Minibinder mutants against a Shewanella porin

The target is a porin from Shewanella.

Target sequence: MKKSSLIAIGLSIGLFNVSAQAGEVDLGLSEHMFSVNLSNNLSKHANVDLGYAYNEEKGHVIAFAAHMTHQNGPHQFAVGPKFIRLWGDESPNGSVVAVGGEYSLYVNNNLSVHASSYYAPSVLTFAKMDGYFEYEAKAQYNLNSNMGLYAGYRHQEFRFESASKLNFADGFYIGGTLKF

Starting binder sequence: SELEKRIDKKITLIGLKKVILIFLAALIQNLRENPGEGSDEIIEGFKAFYEKNLEEAKQLIKELKEDLEEAAQ

Backbone model:
Amino acid sequence: MKKSSLIAIGLSIGLFNVSAQAGEVDLGLSEHMFSVNLSNNLSKHANVDLGYAYNEEKGHVIAFAAHMTHQNGPHQFAVGPKFIRLWGDESPNGSVVAVGGEYSLYVNNNLSVHASSYYAPSVLTFAKMDGYFEYEAKAQYNLNSNMGLYAGYRHQEFRFESASKLNFADGFYIGGTLKF
Amino acid sequence: SELEKRIDKKITLIGLKKVILIFLAALIQNLRENPGEGSDEIIEGFKAFYEKNLEEAKQLIKELKEDLEEAAQ
Repeated sequence: MKKSSLIAIGLSIGLFNVSAQAGEVDLGLSEHMFSVNLSNNLSKHANVDLGYAYNEEKGHVIAFAAHMTHQNGPHQFAVGPKFIRLWGDESPNGSVVAVGGEYSLYVNNNLSVHASSYYAPSVLTFAKMDGYFEYEAKAQYNLNSNMGLYAGYRHQEFRFESASKLNFADGFYIGGTLKF
Repeated sequence: SELEKRIDKKITLIGLKKVILIFLAALIQNLRENPGEGSDEIIEGFKAFYEKNLEEAKQLIKELKEDLEEAAQ
């Protein structure tokens, strides 16, 4: 897929925000990487997430996740599958289906911390992929009930059948969230 | 092909700057409609970041124009 088409995908994700009536958009930034995520709670026990990331050195990623969610007091858990597609600039392209989840702790009305991890063994990979692993941790401060800012660390790696491993994300990043 | 890659990268980056600008505008508007302690200072920070990204987008557009003129030779 041409890189001009990926600009169109990013703009289309922004346009979906106008169509969605109950959701949250997240924009993440680091020196070489941009990410945008759109999430929606389908019910109090189900959530979906659609994401796009651009790494100017590594390429493009689209991800779609579906979760079963559970909240117990200040603790929220989400588990489910995540489909990830990579278009690599200096690596093979490919897709995986990973399994994992996210934990959130709502420390108070303004502060939350989040951690996640997803893993795909080789049997859940396609094209030239042989594995996938990601983890993320972030701390978020909510400025009001509709918006927050965060800082975090993320690691996202793709393994290939016949090429060197790719670390698509590996470092600190900052971002913001907005409910609509 | 190197020129084509430079053009494609700049088009991508300009699009991403537009997304950042739209998002910052939405954050500023939301905070103006839902103010709290320190919101004026935070809005000024968002405005400063907005202006930085706008200037970077203008520079990318200028560089893209030069690349396109080179491609037309």

Every structure and binding outcome here is computed, not measured.

The first mutant combines Asn30Gln and Leu31Tyr in binder helix 1. Asn30 hydrogen-bonds to target Asn144 and rests against Met147 and Leu178, while binder Leu31 also touches Met147. With both mutations introduced, predicted affinity falls sharply. No reliable binding pose emerges, perhaps because the larger side chains fit poorly, though their effects cannot be separated. The starting design remains the incumbent, the best so far and the parent of the next mutant.

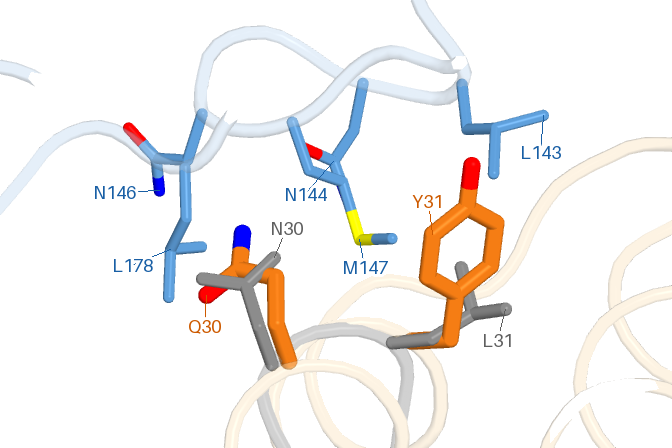
Asn30Gln and Leu31Tyr overlaid on the earlier pose, with old side chains gray, new ones orange, and target Leu143, Asn144, Asn146, Met147 and Leu178 blue. Each close-up shows one of several predicted models, with close polar atoms joined by dashes; the text goes by what most predictions agree on, which may be fewer bonds.

Leu27Met changes a helix 1 residue that lies against target Met147 and Leu178. In the prediction, this mutant looks like a far better binder than the incumbent, and replaces it. Met27 keeps only the Met147 contact, so added contacts do not explain the gain. A flexible, unbranched chain may settle more easily on this hydrophobic patch.

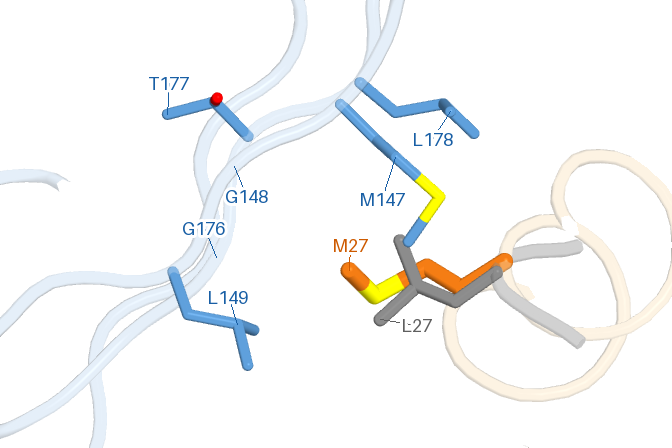
Leu27Met beside target Met147, Leu149 and Leu178.

Leu31Ile alters the binder leucine touching target Met147, and Phe49Tyr alters a helix 2 ring touching target Leu29. Predicted affinity for the pair goes down, and the incumbent stays. Both contacts survive, leaving the cause unclear. Isoleucine's branch near the backbone or tyrosine's hydroxyl could be unwelcome.

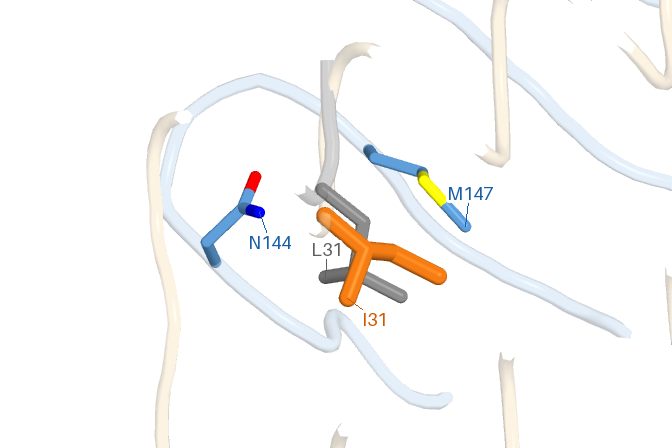
Leu31Ile beside target Asn144 and Met147.

Met27Gln replaces the binder methionine resting on target Met147. Introduce it and what you get is a steep decline in predicted binding, so Met27 stays. The mutant cannot be placed on the target with confidence. Glutamine has similar length and flexibility, which suggests that the site also needs a nonpolar side chain.

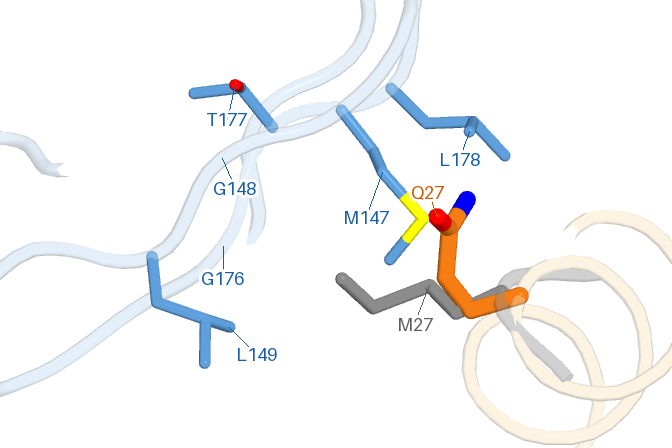
Met27Gln overlaid on the earlier pose, near target Met147, Leu149 and Leu178.

The next mutant pairs Met27Gln with Phe49Ile, at positions touching target Met147 and Leu29 respectively. With these introduced, computed affinity falls far below the incumbent's, and neither is kept. Again there is no dependable pose. Met27Gln does that alone, so little can be learned about Ile49.

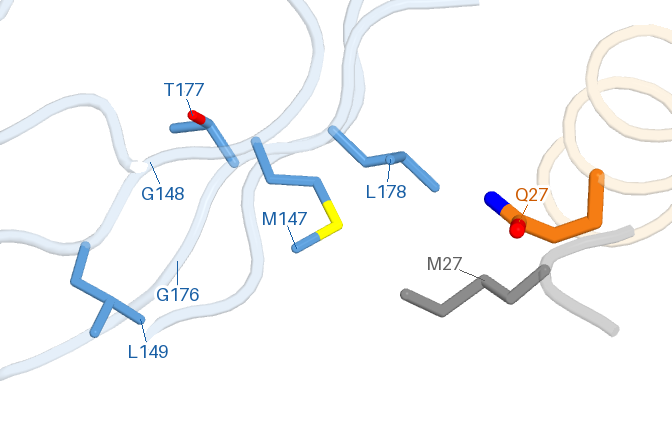
Met27Gln with target Met147, Leu149 and Leu178.

Leu31Tyr now comes alone, replacing the leucine against target Met147. As modelled, it looks like a much worse binder than the incumbent and is dropped. Its placement is uncertain, but a bulky ring with a hydroxyl probably fits badly where leucine sits.

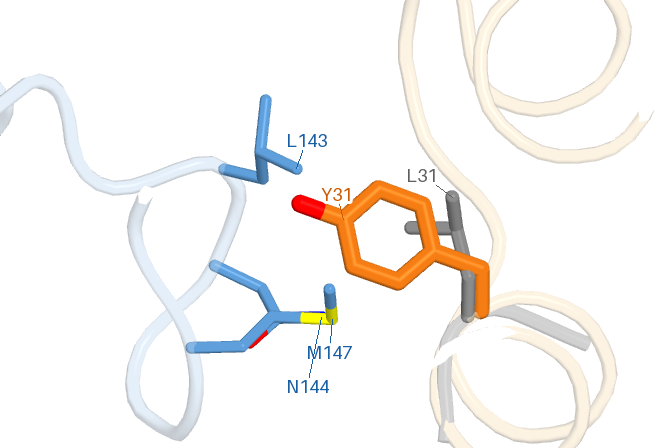
Leu31Tyr overlaid on the earlier pose, near target Leu143, Asn144 and Met147.

Thr12His and Asn34Leu come together. In helix 1, Thr12 hydrogen-bonds to target Ser5 and touches Tyr54; in the binder's loop, Asn34 grazes target Asn144 and Asn146. Predicted affinity goes down sharply, and the incumbent stands. No trustworthy pose results. Crowding by histidine or loss of a polar loop residue could be responsible.

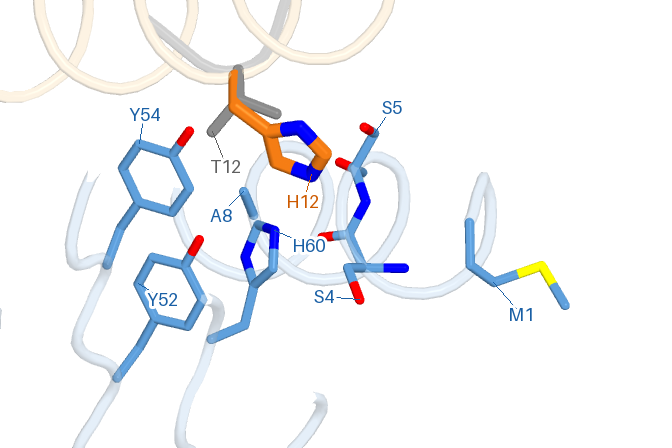
Thr12His overlaid on the earlier pose, near target Ser5, Tyr52, Tyr54 and His60.

Gly36Val adds a side chain at a loop position with no lasting target contact. Introduce it and what you get is an improvement in predicted binding, and a new incumbent. Val36 brushes target Leu143 and Asn144. It may extend the nonpolar contact surface a little, or help by making the loop less flexible.

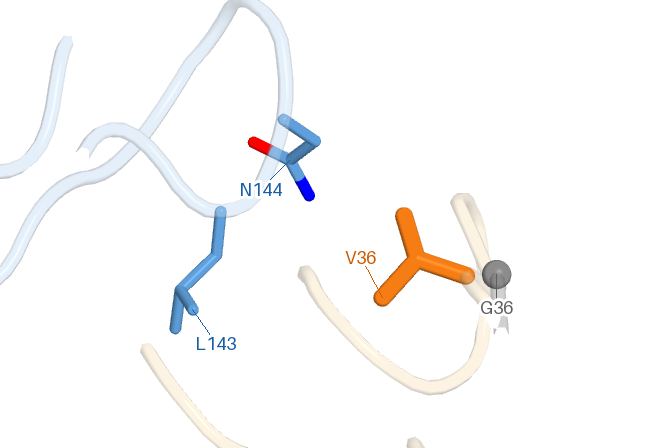
Gly36Val beside target Leu143 and Asn144.

Leu16Met and Ile22Gln both lie in helix 1, where Leu16 touches target Phe34 and Tyr54 and Ile22 has no consistent partner. With both introduced, modelled affinity rises, and this mutant becomes the incumbent. Met16 keeps those contacts and adds target Ser12 and Tyr52. Binder Gln22 and Phe23 now meet target Phe16, and binder Ile11 meets target Met1. The broader interface may explain the gain, but neither mutation can be credited alone.

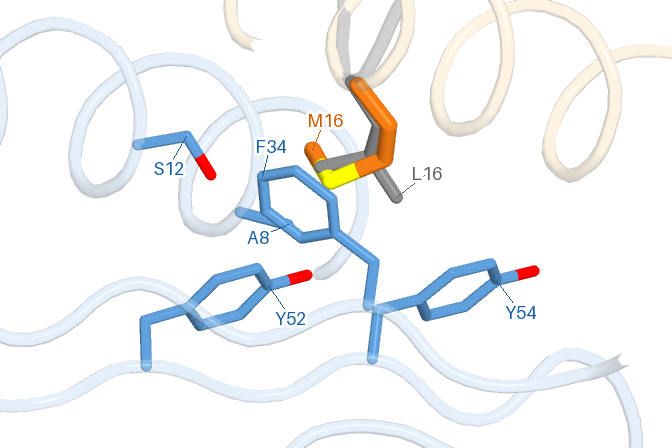
Leu16Met among target Ser12, Phe34, Tyr52 and Tyr54.

Asp8Glu is paired with Met16His. Asp8, in helix 1, touches target Met1 and Lys2 and forms backbone-mediated hydrogen bonds with Lys2 and Ser5; binder Met16 touches target Ser12, Phe34, Tyr52 and Tyr54. In the prediction, the mutant looks like neither a better nor a worse binder than the incumbent, which stays. Glu8 touches target Met1 and hydrogen-bonds to Ser5. His16 keeps the aromatic neighbours and hydrogen-bonds to target Tyr52, while binder Leu13 loses target Tyr54. Gains and losses may cancel.

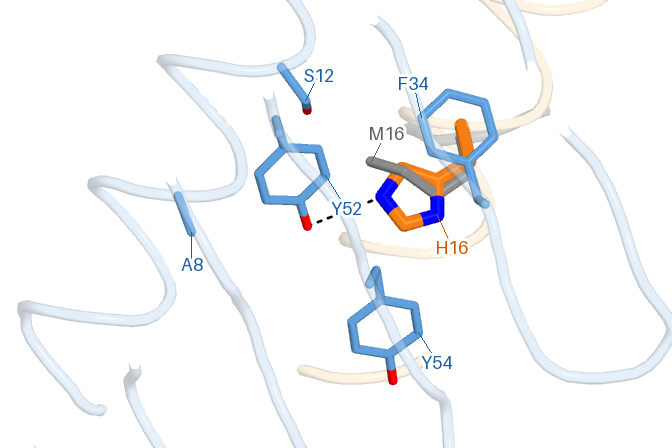
Met16His among target Ser12, Phe34, Tyr52 and Tyr54.

Asp8Arg and Met16Asn change the same residues, one touching the target's N-terminus and the other its aromatic cluster. Predicted affinity goes up, and both mutations are carried forward. Arg8 has no stable contact, and Asn16 touches only target Phe34. Binder Thr12 gains target His60, while binder Gln22 and Phe23 lose target Phe16. This smaller interface does not explain the improvement, and either mutation could be behind it.

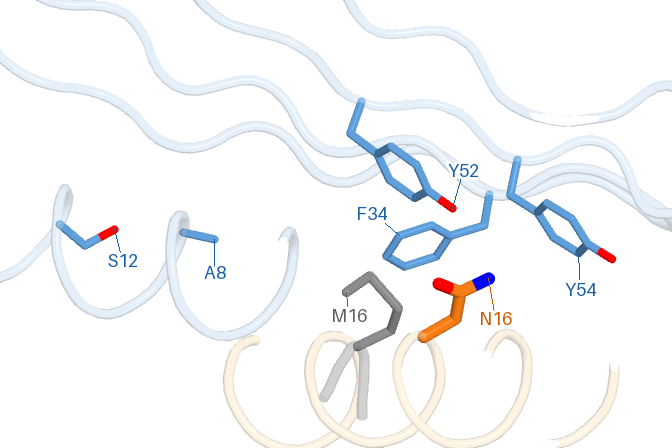
Met16Asn with target Ser12, Phe34, Tyr52 and Tyr54.

Lys9Asn and Ile20Lys alter helix 1, where Lys9 grazes target Tyr54 and Glu56, and Ile20 sits against target Leu27, Leu29 and Phe34. Introduce them and what you get is a decline in predicted binding, so neither is kept. Asn9 only skims Tyr54, and Lys20 retains just Leu29. Binder Met27 gains target Leu178, while binder Asn30 loses target Met147. A charge on a hydrophobic patch is a plausible cause, though it is not tested alone.

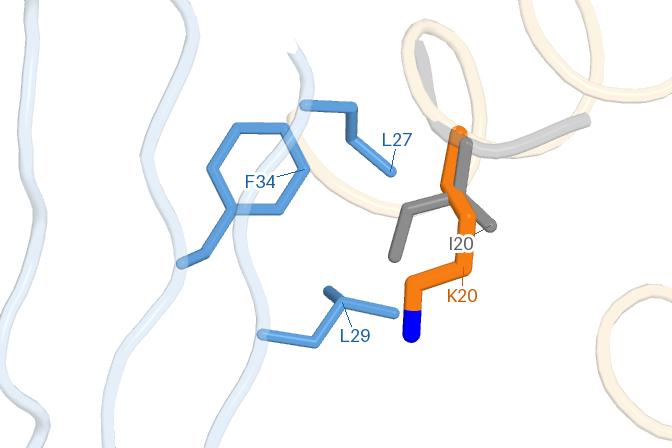
Ile20Lys beside target Leu27, Leu29 and Phe34.

Asn16Met restores methionine at a position touching target Phe34, and Gly45Ile changes a helix 2 residue with no regular target contact. With both introduced, computed affinity falls, and the incumbent stays. Met16 adds target Tyr54, while Ile45 finds no partner. Binder Met27 gains target Leu178, but binder Thr12 and Asn30 lose target His60 and Met147 respectively. The binder may sit differently, through either mutation.

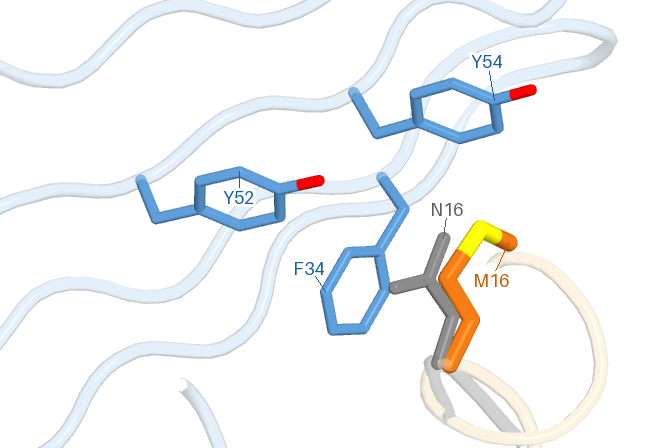
Asn16Met beside target Phe34, Tyr52 and Tyr54.

Gln22Ile comes with Val36Phe. Gln22 now has no persistent contact, while Val36 rests against target Asn144. As modelled, this mutant looks like a far worse binder than the incumbent and is set aside. It has no convincing pose. Since earlier incumbents tolerate Ile22, the large ring in the loop is the likelier cause, though unproven.

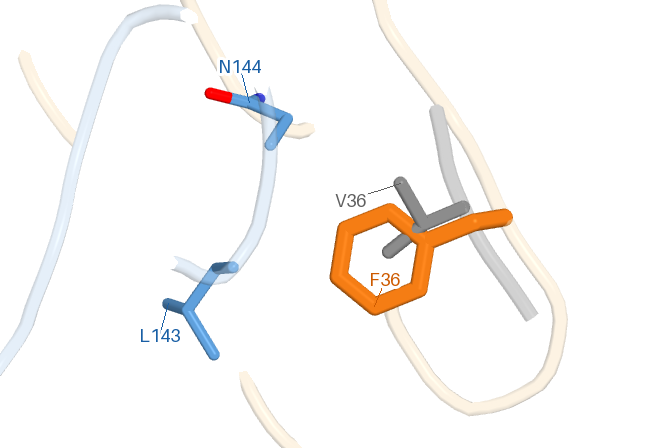
Val36Phe overlaid on the earlier pose, near target Leu143 and Asn144.

Phe23His replaces a helix 1 ring lying across target Val25, Leu27, Gly176, Thr177 and Leu178. Predicted affinity goes down, so Phe23 stays. His23 keeps target Val25, Leu27 and Leu178 and hydrogen-bonds to the Gly176 backbone. Binder Met27 gains target Leu178, and binder Asn30 loses target Met147. The hydrogen bond apparently cannot compensate for a smaller, more polar ring on this largely nonpolar surface.

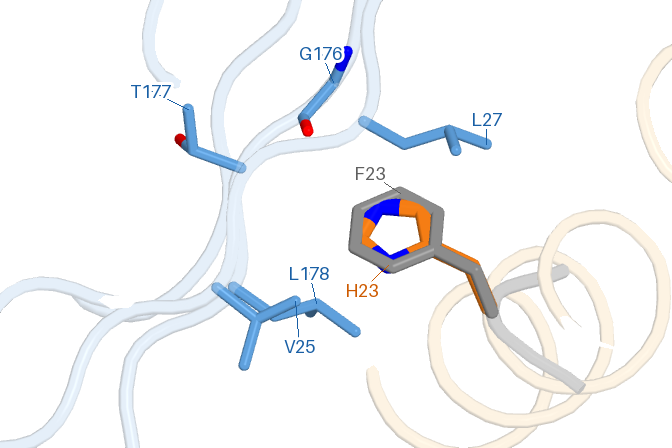
Phe23His among target Val25, Leu27, Gly176, Thr177 and Leu178.

The best design overall carries Asp8Arg, Leu16Asn, Ile22Gln, Leu27Met and Gly36Val. It is predicted to bind far better than the start, with a confidently modelled interface.

Final binder sequence: SELEKRIRKKITLIGNKKVILQFLAAMIQNLRENPVEGSDEIIEGFKAFYEKNLEEAKQLIKELKEDLEEAAQ

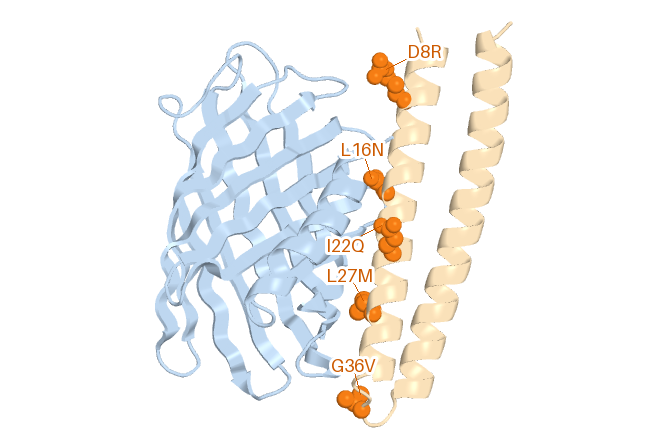
The final complex, with the target pale blue, the binder pale orange and side chains that differ from the start as orange spheres.

The predictions favor a mostly hydrophobic helix face laid across the target's strands. Binder Val19, Ile20 and Phe23 cover the patch around target Val25, Leu27, Leu29 and Phe34. Against target Met147, they favor flexible, nonpolar methionine at binder position 27 and leucine at 31. Binder Asn30 supplies a hydrogen bond to target Asn144, beside which valine suits loop position 36 better than glycine. Binder Thr12 and Leu13 meet target Tyr54, and nonpolar Ile42, Phe46 and Phe49 in helix 2 meet target Leu143, Leu149 and Leu29. Binder positions 8 and 16 appear to accept varied chemistry.

The clearest things to avoid, by these predictions, are polar replacements at binder positions 23 and 27 and tyrosine at 31. Lysine at 20, histidine at 12 and phenylalanine at 36 are also suspect, though each appears only alongside another mutation.